The target was the cyanophage baseplate Pam3 plug gp18 domain-containing protein.

Target sequence: MNVFNVVDYADQQFGTIINGRRVTIRLRYNGTNDRWSFDLSIDDLPVLTGRRIVTGVDLLKPFNFGLGAIFAVAVTPGAVPDRAALPAGTVLLFQASDEEVEAAAA

Starting nanobody, numbered sequentially along its chain: EVQLVESGGGLVQPGGSLRLSCAASGFIISKKAMSWVRQAPGKGLEWIGRISRKGSTEYNPSLKSLVTISRDNSKNTLYLQMNSLRAEDTATYYCATLLRDEDTDRMELYWGQGTTVTVSS

Predicted structure:
Amino acid sequence: MNVFNVVDYADQQFGTIINGRRVTIRLRYNGTNDRWSFDLSIDDLPVLTGRRIVTGVDLLKPFNFGLGAIFAVAVTPGAVPDRAALPAGTVLLFQASDEEVEAAAA
Amino acid sequence: EVQLVESGGGLVQPGGSLRLSCAASGFIISKKAMSWVRQAPGKGLEWIGRISRKGSTEYNPSLKSLVTISRDNSKNTLYLQMNSLRAEDTATYYCATLLRDEDTDRMELYWGQGTTVTVSS
């Protein structure tokens, strides 16, 4: 899995290479609901905007971009992806390959 | 219940080698993808590498020449061999796996308490 390093800024952007493509993620914190959202670009073309970060589910569903899945998972039970949790690592944001997702279900 | 217990950490001199172990219970490690991650003091988590169900490995490119992941299926145990250790390799090391919770249908990340490696002369 590819763990994203979330820094302690309310609006941030980082990139990585997944399956040979440049993937850019912009994280934005919304103070009204105390939650993060992300935008996704593939090869500099926006493909998702304002996707809310929630735990336990593939954040790319129902779309198939060929990137595997993106998950947010609580490190401790009950942790929510609020302003502090992503930078502190109490909720992790990461990309999982198709093999890792299939193995998790098996 | 799923449990992962890391061991083998300790104090090591620069240039040294160390083998970490991860004993798994509550599931069969050869039926899951397994990962090693680490966290240096004051830093975020860093992925080290993974081993697939079929035994193929993939590593963080920055660490690829320094680490080897293996497993012993008869002992249900994952290993991390680390060579040519440097001060920047000082961290707490965790093994981890992603599992679907049968009751909630949610993906959950499981890991242990970690084992600490200190590289210092």

All structures and binding outcomes described here were computed, and none was checked by experiment.

The first trial introduced M107Y in CDR3, and relative to the starting design the variant was predicted to bind far better. The binder's methionine had rested against target F71 and A104, with a main-chain hydrogen bond to G56. Tyrosine preserved these contacts and also reached target V101, while framework L45 gained a backbone hydrogen bond to target N5. The broad ring probably filled this hydrophobic site more completely. The variant became the baseline.

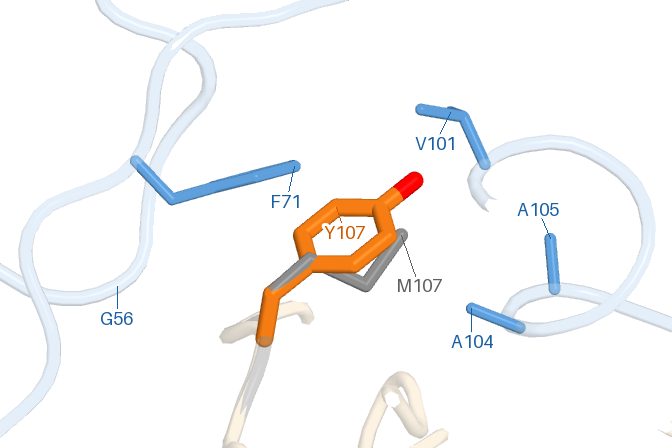
M107Y beside target G56, F71, V101 and A104, with the old side chain in gray, the new one in orange and target residues in blue. Here and below, any dashes link polar atoms that lie close in one sampled model; only those that persist from model to model count as bonds in the text.

Variant L99F, also in CDR3, behaved in the predictions as a binder roughly equivalent to the baseline. Leucine and phenylalanine alike only grazed target A104, so the larger ring apparently found no additional surface to cover. The mutation was not kept.

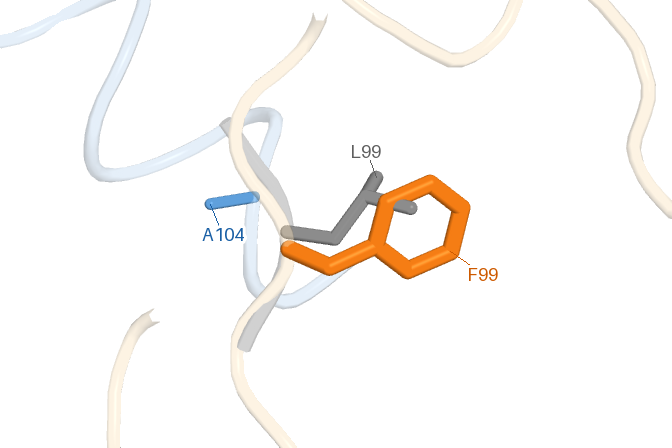
L99F beside target A104.

For L98Q in CDR3, the computed verdict was far worse binding. The leucine had nestled against target F71, F94 and A104, and with glutamine the binder could not be placed reliably. A polar amide among these nonpolar side chains would probably shed its water without finding replacement hydrogen bonds. Leucine stayed.

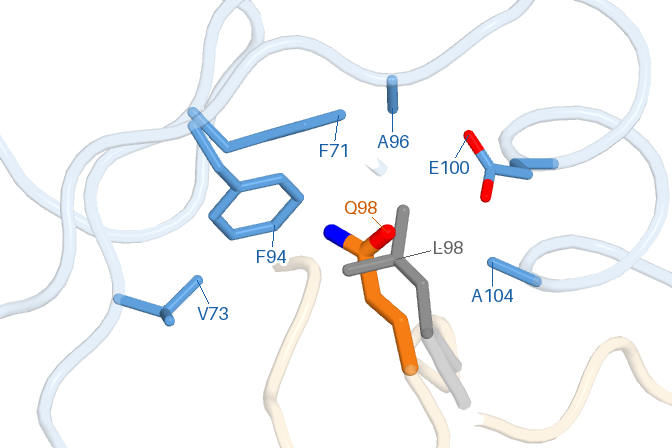
L98Q with target F71, V73, F94 and A104.

With R53Y+Y107N, spanning CDR2 and CDR3, affinity was expected to fall sharply. Binder R53 had formed salt bridges with target E99 and E102, and Y107 had covered target F71, V101 and A104. No dependable binding geometry emerged for the variant. Removing either the complementary charge or the large ring at 107 could have been responsible, and the pair was discarded.

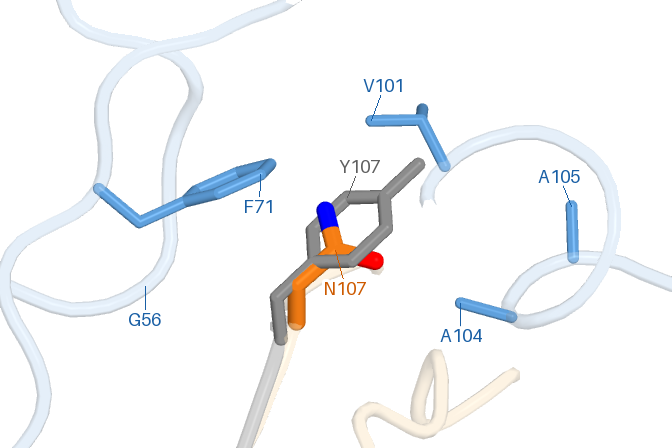
Y107N with target G56, F71, V101 and A104.

The CDR3 variant R100P+R106L was predicted to associate far less readily than the baseline. Proline, which has no amide hydrogen and restricts the backbone, still touched target A104 but lost the arginine's main-chain hydrogen bond to it. Leucine at 106 stayed against target G56 but gave up the hydrogen bonding to T55. Binder Y107 and L109 also lost touch with target V101 and V73, respectively, suggesting a wider shift of the loop. The two effects could not be separated, and both arginines were retained.

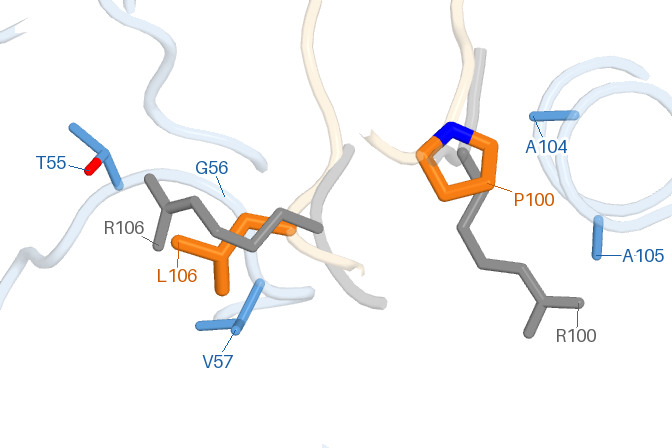
R100P+R106L with target T55, G56, A104 and A105.

Relative to the baseline, A33K+R53Y in CDR1 and CDR2 was predicted to bind far worse. Binder A33 had sat against target E100, while R53 had paired with the neighboring glutamates. The variant had no trustworthy placement on the target. Lysine may have been too long for its site despite a suitable charge, or the loss of the arginine may have mattered more. Neither mutation was carried forward.

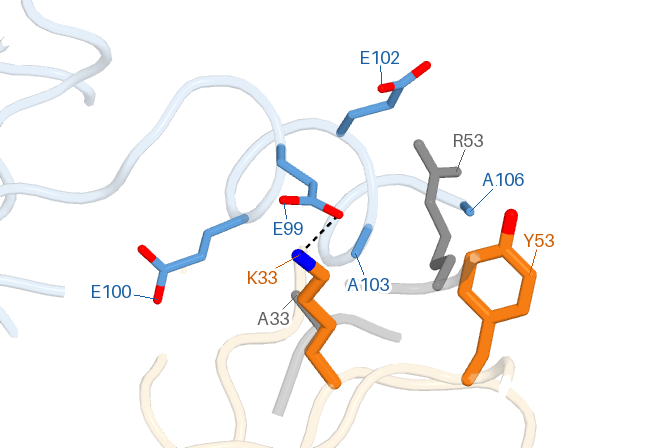
A33K+R53Y with target E99, E100, E102 and A103.

Variant K32I in CDR1 was modelled as a severely compromised binder. The lysine had donated hydrogen bonds to the backbone of target A103, A104 and A106, where the end of a helix offers carbonyl oxygens to an ammonium group. Isoleucine merely brushed A103, and its branched hydrocarbon probably suited this polar spot poorly. The baseline stood.

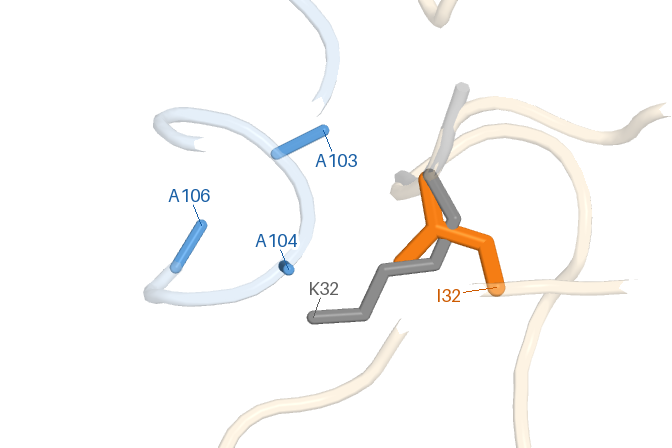
K32I with target A103, A104 and A106.

The prediction for L98F+Y107N, both in CDR3, was much weaker binding. The original side chains had shared target F71 and A104, and their replacement left the bound arrangement uncertain. Phenylalanine may have crowded the site, or asparagine may have left it underfilled and too polar. The pair was set aside with the cause unresolved.

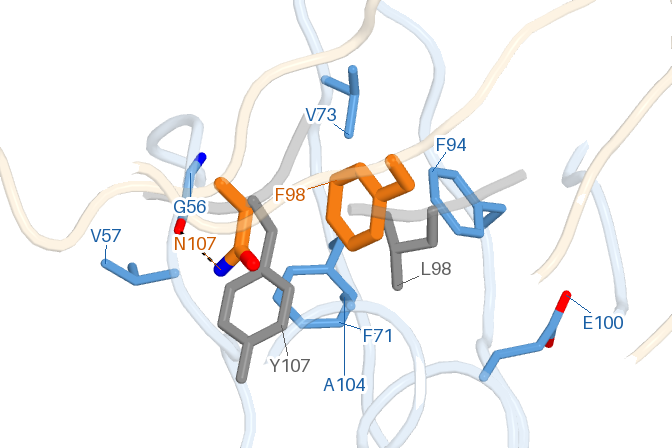
L98F+Y107N with target G56, F71, F94 and A104.

With K32F in CDR1, affinity was expected to drop steeply. The ring only skimmed target A103, A104 and A106, whose backbone the lysine had bonded, and binder L45 lost its hydrogen bond to target N5. As with isoleucine, nonpolar bulk seemed a poor match for the end of the helix, and lysine was kept.

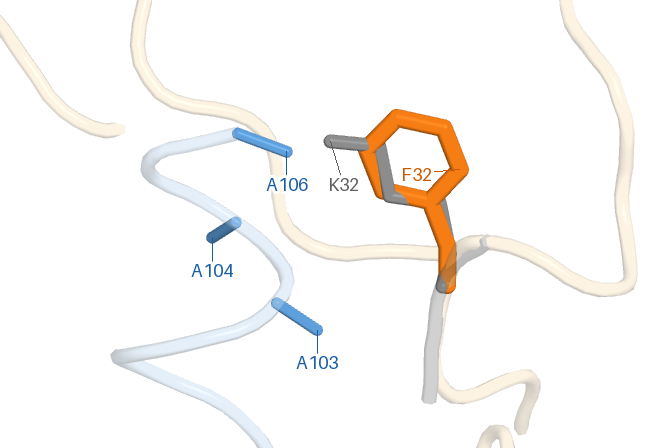
K32F with target A103, A104 and A106.

The CDR1 variant A33V was predicted to associate more readily than the baseline. Alanine had contacted target E100, whereas valine spanned both E99 and E100. Binder K32 and R53 also settled against target A103 and E99, respectively, although L45 lost its bond to target N5 and R50 fitted less closely against target E100. A small increase in bulk probably improved the fit along the glutamates' hydrocarbon stems. A33V joined M107Y in the baseline.

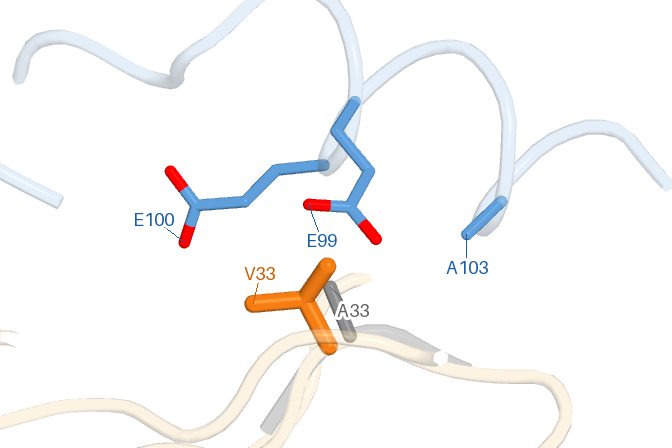
A33V with target E99, E100 and A103.

Relative to this baseline, R100L in CDR3 was predicted to bind about equally well. Leucine lost a hydrogen bond to the backbone of target A105 but still lay against that residue and kept the main-chain bond to A104. Position 100 thus appeared to work more through its backbone than its charge. The mutation was not adopted.

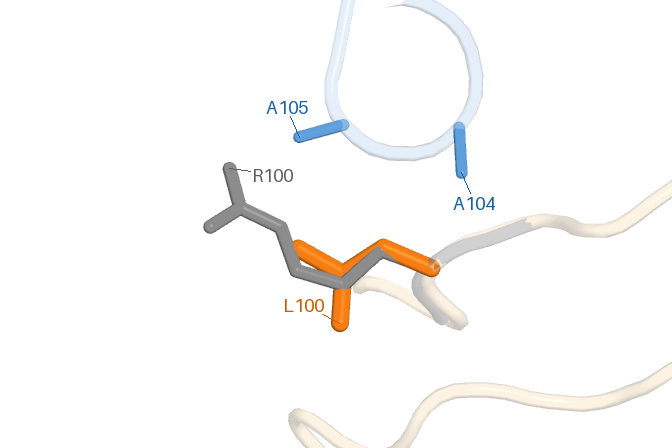
R100L with target A104 and A105.

Variant K32G+S52N, in CDR1 and CDR2, was modelled as a binder comparable to the baseline. Glycine surrendered the lysine's hydrogen bonds to target A103 and A106, while asparagine bonded to target E99, which serine had scarcely reached. Binder R50 switched its salt bridge from target E100 to E99, and R53 lost some of its contact with E99. Gains and losses may have cancelled, or each may have mattered little. The baseline was unchanged.

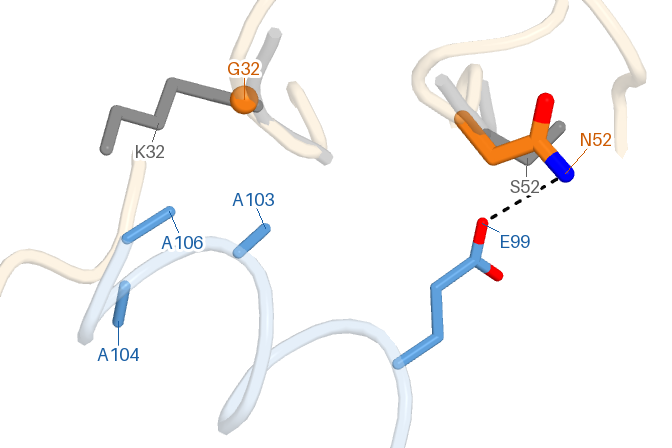
K32G+S52N with target E99, A103, A104 and A106.

For S35D+R50H, in CDR1 and CDR2, the computed verdict was better binding. Serine had hardly engaged the target, whereas aspartate lay against target M1 and hydrogen-bonded to its backbone. Histidine made only glancing contact with M1 and forfeited the arginine's salt bridge to target E100, which now also had the aspartate's negative charge nearby. The hold on the target's N-terminus may have outweighed these electrostatic costs, although neither mutation was tried alone. Both entered the baseline.

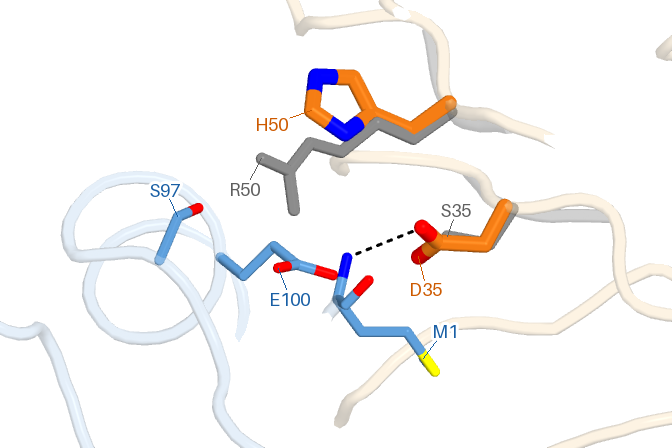
S35D+R50H with target M1, S97 and E100.

With Y107G in CDR3, affinity was expected to decrease greatly. The main-chain hydrogen bond to target G56 survived, but this position's contacts with F71, V101 and A104 vanished, and framework W47 came away from target M1. The backbone bond was apparently insufficient without a side chain to fill the hydrophobic site. Tyrosine was retained.

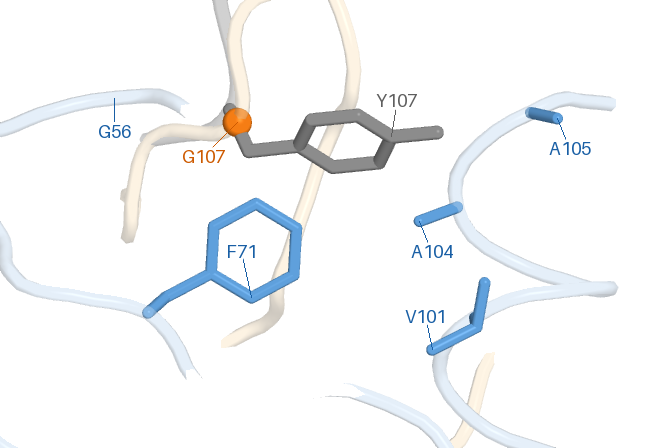
Y107G with target G56, F71, V101 and A104.

The CDR1 variant K31R was predicted to associate about as readily as the baseline. Both side chains were positively charged and had only marginal contact with target A103, so the exchange probably changed little at this edge of the interface. It was not kept.

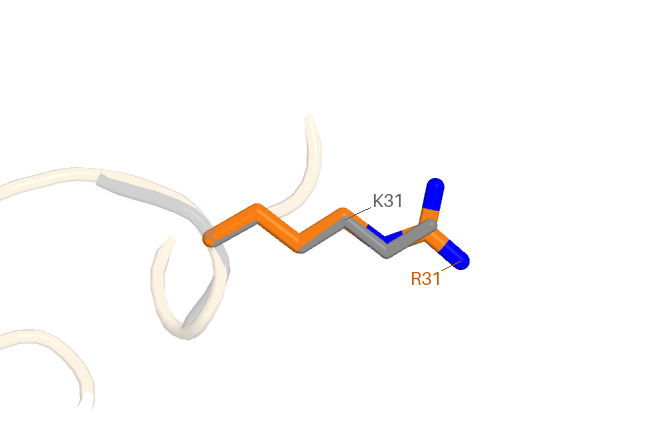
K31R, with no target residue near enough to be drawn.

Relative to the baseline, V33K+L109P in CDR1 and CDR3 was predicted to bind far worse. The valine had fitted against target E99 and E100, and the leucine against target M1, V73 and F94. No reliable complex emerged for the variant. Lysine may have crowded the target helix, while proline may have reduced the hydrophobic contact or distorted CDR3. The damage could not be assigned to either, and both were dropped.

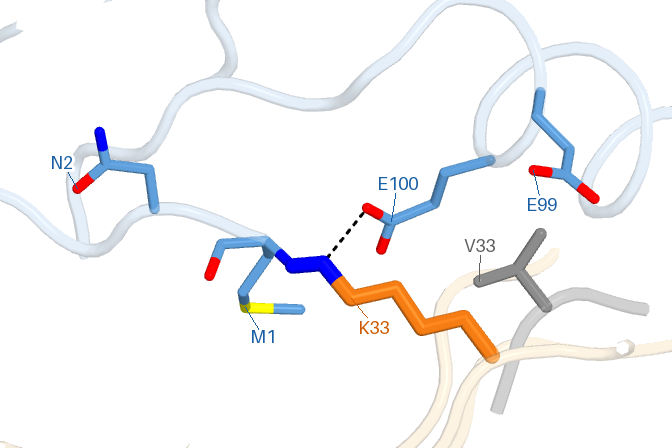
V33K with target M1, N2, E99 and E100.

Variant K32G in CDR1 behaved in the predictions much like the baseline. In this background the lysine leaned on target A103 and hydrogen-bonded only to that residue's backbone, and glycine left just a faint contact there. This tolerance suggested that isoleucine and phenylalanine had suffered from their nonpolar bulk more than from the missing lysine, although they were tried on an earlier baseline. The mutation was not adopted.

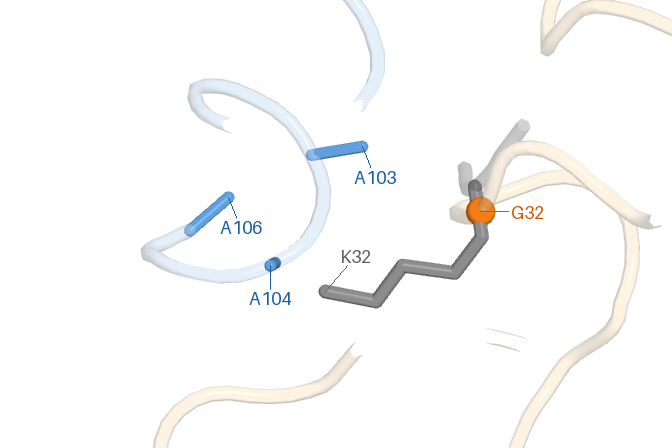
K32G with target A103, A104 and A106.

The best design overall carried A33V+S35D+R50H+M107Y. It was predicted to bind far better than the starting nanobody, with a confidently modelled interface.

Final sequence: EVQLVESGGGLVQPGGSLRLSCAASGFIISKKVMDWVRQAPGKGLEWIGHISRKGSTEYNPSLKSLVTISRDNSKNTLYLQMNSLRAEDTATYYCATLLRDEDTDRYELYWGQGTTVTVSS

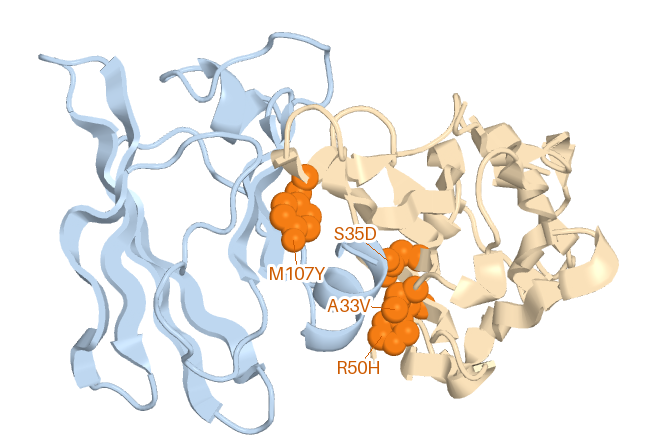
The whole final complex, with the target in pale blue, the binder in pale orange and the side chains that differ from the start as orange spheres.

The predictions favored, above all, a binder that covered the target's hydrophobic surface around F71, F94, V101 and A104. Tyrosine served best among the residues tried at binder position 107, beside leucine at 98. Removing the side chain at 107 or making 98 polar was very costly. Binder L109 extended this cover to target M1 and V73, with framework L45, W47 and W111 adding nonpolar contacts. CDR3 was also held by main-chain hydrogen bonds from positions 100 and 107 to target A104 and G56, and by bonds from R106 to target T55. Position 100 accepted leucine as well as arginine.

Along the acidic part of the target helix, the favored arrangement was a compact valine at binder position 33 and an arginine at 53 paired with target E99 and E102. Aspartate at 35 together with histidine at 50 was preferred near target M1, even at the price of a salt bridge. Binder position 32 accepted lysine or glycine but disfavored large hydrophobic residues, while the substitutions at 31 and 99 made little difference. Lysine at 33, tyrosine at 53, phenylalanine at 98, leucine at 106, asparagine at 107 and proline at 100 or 109 appeared only in pairs predicted to bind far worse, which made them choices to avoid, though their individual effects remained unknown.